The binder covers a mostly helical patch at the C-terminal end of the non-specific DNA-binding protein Dps, where exposed tryptophan, methionine and leucine side chains lie among charged and polar ones.

Target sequence: MQVVKALEQILADSYALYFKTQNYHWNVEGAEFRSLHLLFEGQYEDLAESLDELAERIRSLNAKVPALSDLIKLASIDEANLNATANEMLKSLTKDQDIIRDTLYKGLKVAQAEGDEGTADMIIGRIKVHEKNRWMLKSSIL

Starting binder: SDDEEDLEILEELEEDLEEMLEFLEENEHDKGFREQMIRQMENKKERVKRRFKDSEYPELVKAVIRLIDKVIEVLRSQ

The predicted pose of the binder on its target:
Amino acid sequence: MQVVKALEQILADSYALYFKTQNYHWNVEGAEFRSLHLLFEGQYEDLAESLDELAERIRSLNAKVPALSDLIKLASIDEANLNATANEMLKSLTKDQDIIRDTLYKGLKVAQAEGDEGTADMIIGRIKVHEKNRWMLKSSIL
Amino acid sequence: SDDEEDLEILEELEEDLEEMLEFLEENEHDKGFREQMIRQMENKKERVKRRFKDSEYPELVKAVIRLIDKVIEVLRSQ
């Protein structure tokens, strides 16, 4: 099913973004440390919940969830830069919200074309979250 | 030069705030998101005031501050 392939791409990008955001939560420094530490934590905690929901949806469509090595190969999110400043972390994560939103919109079209309104509804919910996350990250730059 | 960098930052802020207003006006948002965004906008306003205190572009700084205030107003009105 093409909707399963779309969900696999969304899961891969969500998993990559989850770990990258958690990595930046661990590594962020500077005057804004406390606020960014909490912001990144809230965002990766939401992503952690979404990983389970995405995986359960794939299973409900009678498919196996890909293993980690396959998810890494699929992901379109760049890895964390260990030398990034707080502002560079924010800019990179902001760009990542745009990337995952595009992945979600592609998946939405597939779910709608296959008449899978349950998956479409889930994807619309994720789009709204990532649009808000984008603005929270971008507003913290400067 | 520092003046050219300031202009680029201020123009980007203006564009970003205008896009944010469009997003906020098209959707209603939950209380948690609104409160957090208001705090971030209040902090951004203070950072803009400090960063651009003696700017060569005082009219643009004022425009950015007005946009920040408008974002806060929209968030409080929802």

The binder meets this patch with its first two helices and the loop between them. Every structure and effect on binding described here comes from computation, not experiment. Each trial alters the running best, initially the starting binder.

In the binder's first helix, Met20 rests against the target's Trp135 and Ser139. If you were ordering a variant, would you expect M20E to bind better or worse than the running best? Worse; predicted binding drops. Glu20 still touches Trp135 but not Ser139, and the binder's Glu19 and Phe23 both leave Trp135. Despite new contacts elsewhere, a charge probably suits this spot less well than oily methionine.

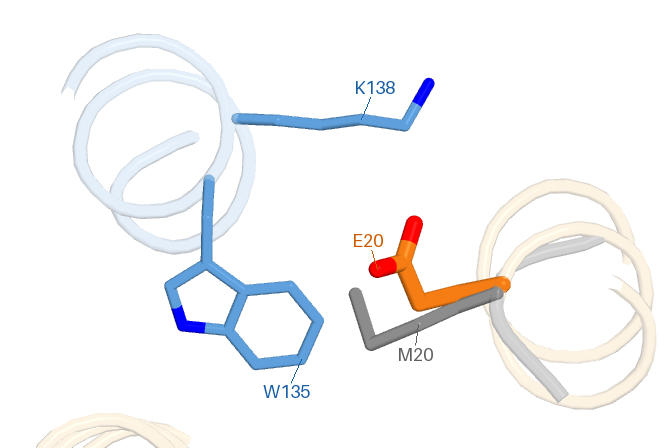
M20E near the target's Trp135 and Lys138, with the old binder laid onto the new pose, the old side chain gray, the new one orange and target residues blue. Throughout, dashed lines are the polar contacts of just the one model drawn; a bond that most other predictions lack is treated as absent in the text.

Asp16, also in the first helix, lies against the target's Lys138 and forms a salt bridge with it. True or false: D16S would cost the binder some binding. True, and the predicted loss is large. The model can no longer place the binder reliably. Serine is short and uncharged, so the missing charge pair is a plausible cause.

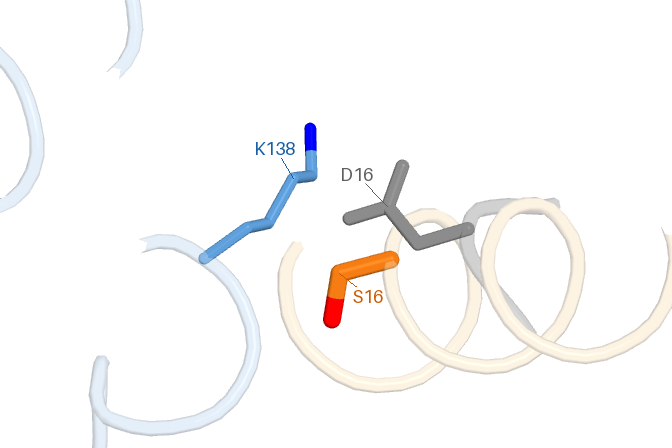
D16S beside the target's Lys138.

In the binder's second helix, Lys44 touches the target's Ser139 and hydrogen-bonds to the backbone of Ser139 and Ile141. What verdict would you give K44E? Very unfavourable; computed binding falls steeply, and no trustworthy pose emerges. Lysine can donate hydrogen bonds to backbone carbonyl oxygens, whereas glutamate cannot and would probably repel them.

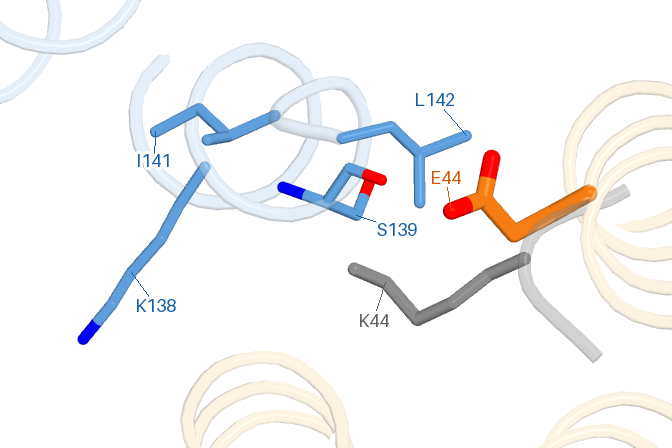
K44E with the target's Lys138, Ser139, Ile141 and Leu142.

Farther along that helix, Arg51 leans on the target's Leu142. Is binding with R51E tighter, looser or the same? About the same, by prediction. Glu51 makes no lasting contact with the target, which suggests that the arginine's touch adds little.

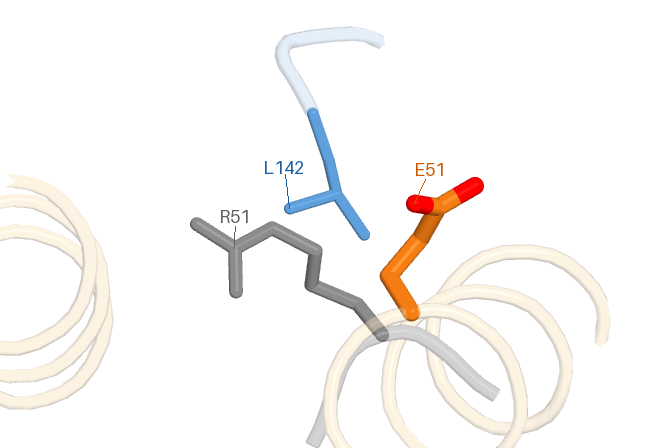
R51E near the target's Leu142.

Asp30, in the binder's loop, forms a salt bridge with the target's Lys132. Would D30L tighten or loosen the grip? Neither, the model suggests. Leu30 lies against Lys132 instead, while several other contacts shift. Nonpolar contact with the lysine's carbon chain may make up for the lost charge pair.

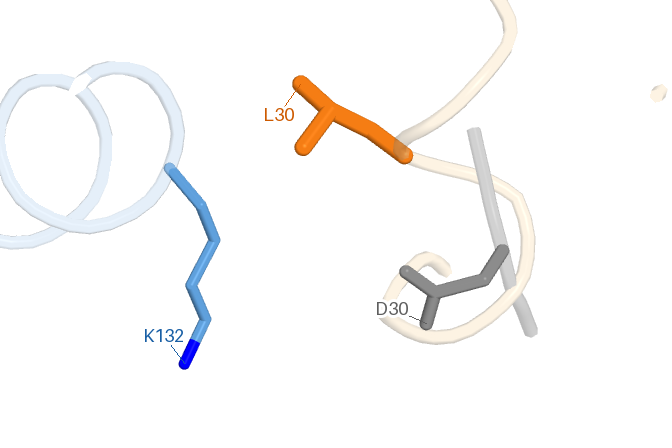
D30L beside the target's Lys132, with the old binder laid onto the new pose.

Phe23, in the first helix, nestles against the target's Glu131, Lys132 and Trp135. Should someone ordering F23W expect better or worse binding? Better; predicted binding improves. Trp23 touches the same residues, but its larger ring system probably covers them more fully. F23W is carried forward into the running best.

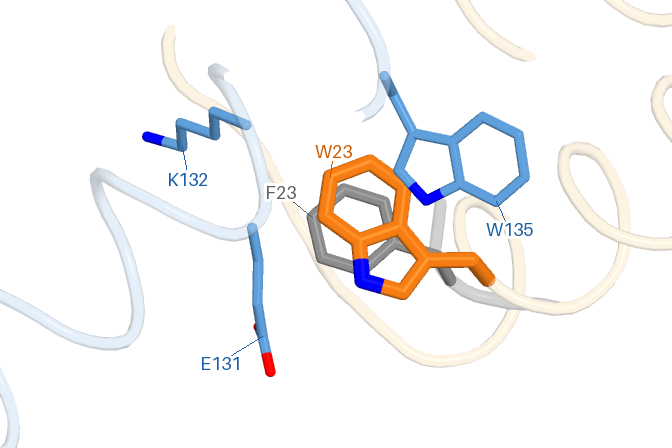
F23W with the target's Glu131, Lys132 and Trp135.

Asp16 still holds its salt bridge to the target's Lys138. True or false: D16N would weaken binding. True, binding is lost in the prediction. Asn16 stays against Lys138 and hydrogen-bonds to it, but has no charge. Since asparagine is nearly the same size as aspartate, this result and the serine result together suggest that the negative charge matters.

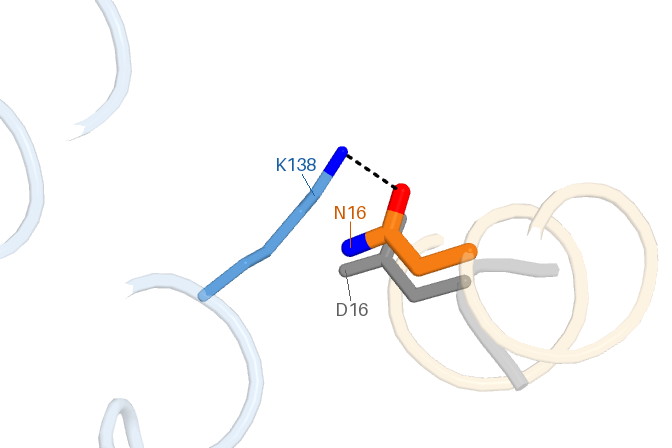
D16N beside the target's Lys138.

Glu19, in the first helix, lies against the target's Trp135. How would you judge E19F? Unfavourable; computed binding goes down. Phe19 also touches Trp135, and the binder's Glu12 gains a salt bridge to the target's Lys138. These contacts do not explain the decline.

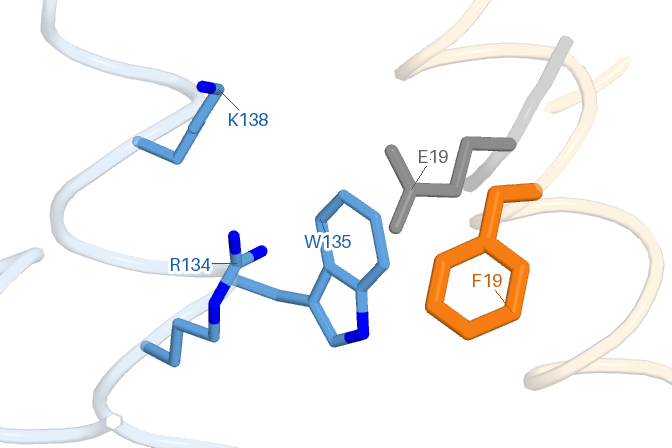
E19F with the target's Arg134, Trp135 and Lys138.

Gln40, in the second helix, touches the target's Met136 and hydrogen-bonds to Ser139 and Ser140. Give a verdict on Q40I: tighter, looser or the same? Much tighter, as modelled. Ile40 gives up the hydrogen bonds and sits against Met136 and Ser139. The binder's Met37 now reaches Ser139 and its Asn43 hydrogen-bonds to the target's Glu32, while its Arg51 leaves Leu142. Burying a nonpolar side chain beside methionine is probably worth more than hydrogen bonds that water could also supply. Q40I joins F23W in the running best.

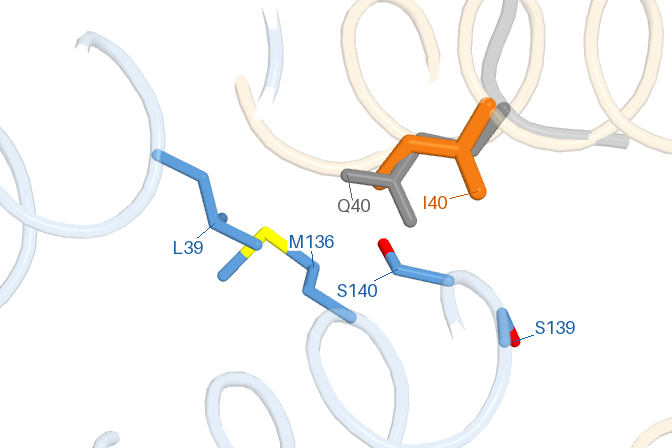
Q40I with the target's Leu39, Met136, Ser139 and Ser140.

Ile9, early in the first helix, has no consistent contact with the target. Would I9T strengthen or weaken the hold? Neither, according to the prediction. Thr9 only grazes the target's Leu142. The binder's Arg51 returns to Leu142 and its Met37 leaves Ser139, small shifts that appear to matter little.

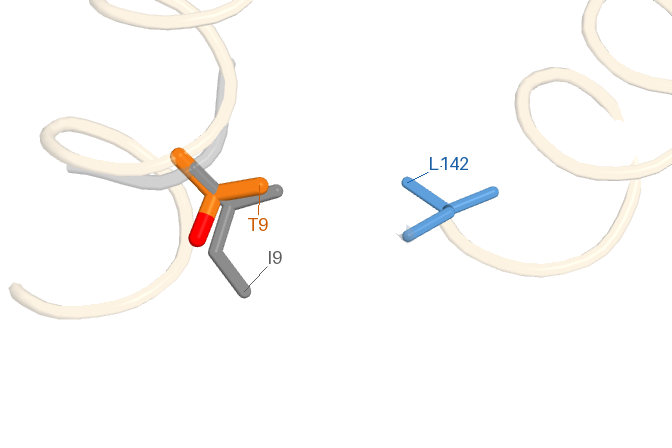
I9T near the target's Leu142.

Leu17, in the same helix, also makes no regular contact with the target. Would an order for L17M get you a better or a worse binder? Neither; computed binding is about the same. Met17 stays off the target too, so this exchange of nonpolar side chains probably leaves the interface undisturbed.

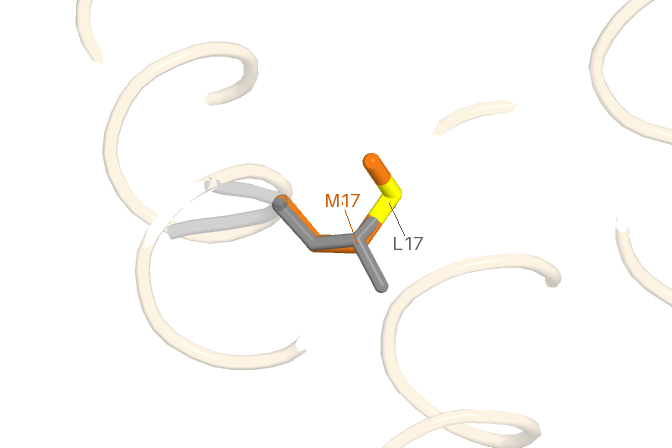
L17M, with no target residue close enough to be drawn.

Lys49, in the second helix, has no stable partner on the target. True or false: K49E would give up some binding. False; predicted binding is retained. Glu49 finds no partner either, although the binder's Met37 slips off the target's Ser139. The reversed charge is probably too far from the target to matter.

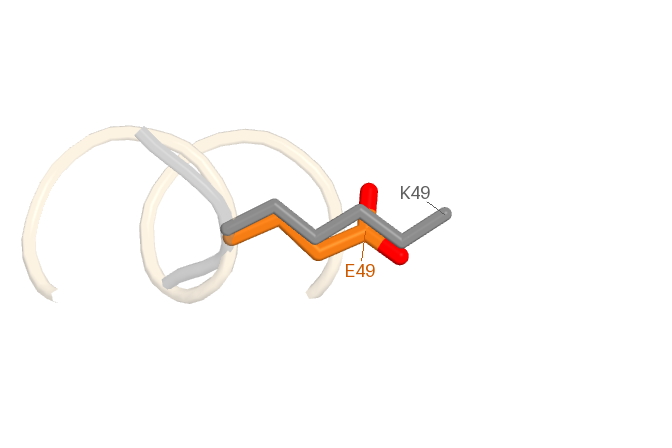
K49E, with no target residue close enough to be drawn.

Lys44 continues to touch the target's Ser139 and to hydrogen-bond to the backbone there and at Ile141. What is your verdict on K44V? Strongly unfavourable; modelled binding falls sharply. Val44 touches only the target's Leu142, and the binder's Arg47 no longer lies against the target's Glu32. Because neutral valine fares badly as well as glutamate, repulsion cannot be the whole story. The position seems to need a long, positive hydrogen-bond donor.

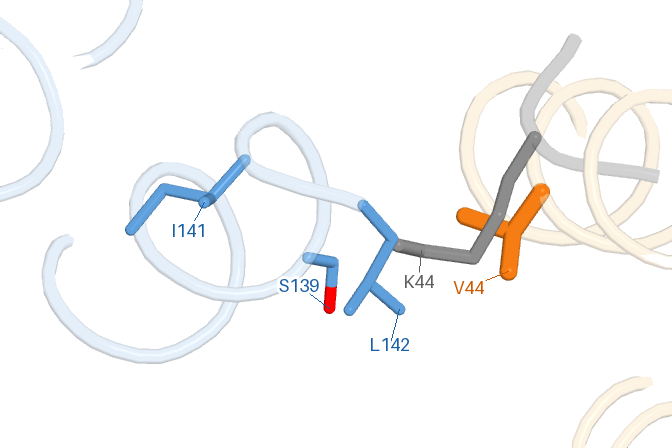
K44V with the target's Ser139, Ile141 and Leu142.

The binder's Arg39, in the second helix, makes no persistent contact with the target. Does R39G make binding tighter, looser or no different? Essentially no different, by computation. Gly39 makes no contact either. Glycine tends to destabilize helices, but any such cost does not show in predicted binding.

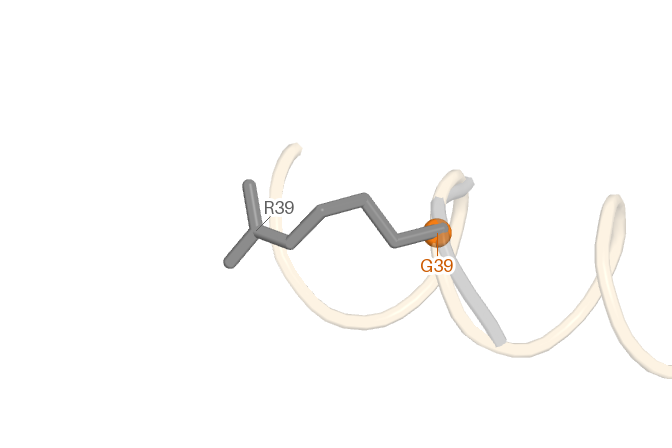
R39G, with no target residue close enough to be drawn.

In the running best, Arg47 of the second helix lies against the target's Glu32 and Leu142, forms a salt bridge with Glu32 and hydrogen-bonds to the backbone of Ser140. Would R47M tighten or loosen the grip? Loosen it, the model predicts. Met47 still touches Glu32 and Leu142 but makes neither polar bond, so arginine's charged tip is probably what is missed.

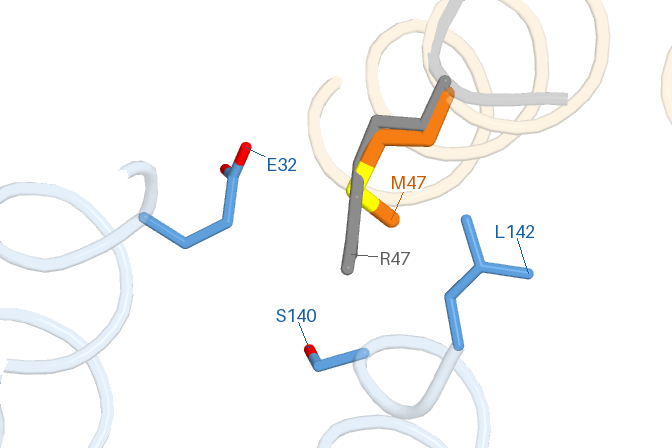
R47M with the target's Glu32, Ser140 and Leu142.

Trp23, in the first helix, spans the target's Glu131, Lys132 and Trp135. If you ordered W23V, would you expect better or worse binding? Far worse; predicted binding plunges. Val23 reaches only Trp135, and new contacts nearby do not compensate. The ranking of tryptophan above phenylalanine, with valine well behind, suggests that this site rewards a broad aromatic surface.

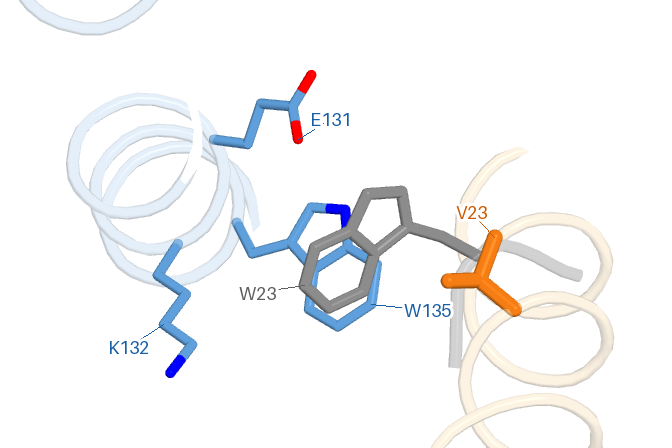
W23V with the target's Glu131, Lys132 and Trp135.

The best design overall carries F23W/Q40I. It has a confidently modelled interface and is predicted to bind far better than the starting binder.

Final binder: SDDEEDLEILEELEEDLEEMLEWLEENEHDKGFREQMIRIMENKKERVKRRFKDSEYPELVKAVIRLIDKVIEVLRSQ

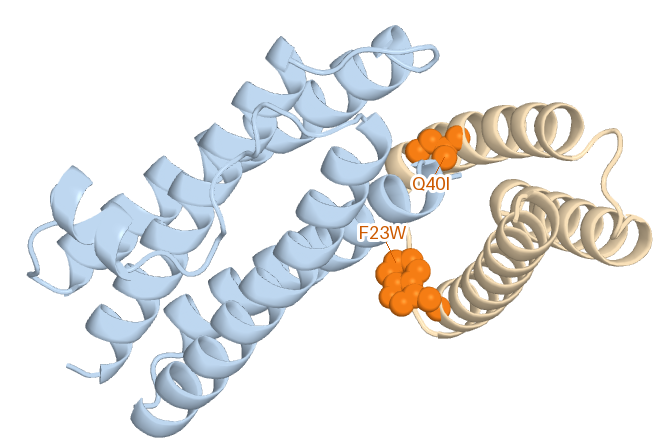
The whole final complex, with the target pale blue, the binder pale orange and the side chains that differ from the start shown as orange spheres.

The predictions favour a binder that covers the target's Trp135 and Met136 with nonpolar side chains. That means a large aromatic at binder position 23, with tryptophan the best of those tried, isoleucine rather than glutamine at 40, and methionine rather than glutamate at 20. The binder's Phe33 and Met37 also line this patch, though neither is varied here.

Around that centre, the predictions favour particular charged groups on the binder: aspartate at 16 for the target's Lys138, lysine at 44 for the backbone of Ser139 and Ile141, and arginine at 47 for Glu32 and the backbone of Ser140. They argue against removing those charges, shrinking position 23, putting a negative charge at 20 or replacing Glu19 with phenylalanine. Binder positions 9, 17, 30, 39, 49 and 51 each tolerate the substitution tried, with little change in predicted binding.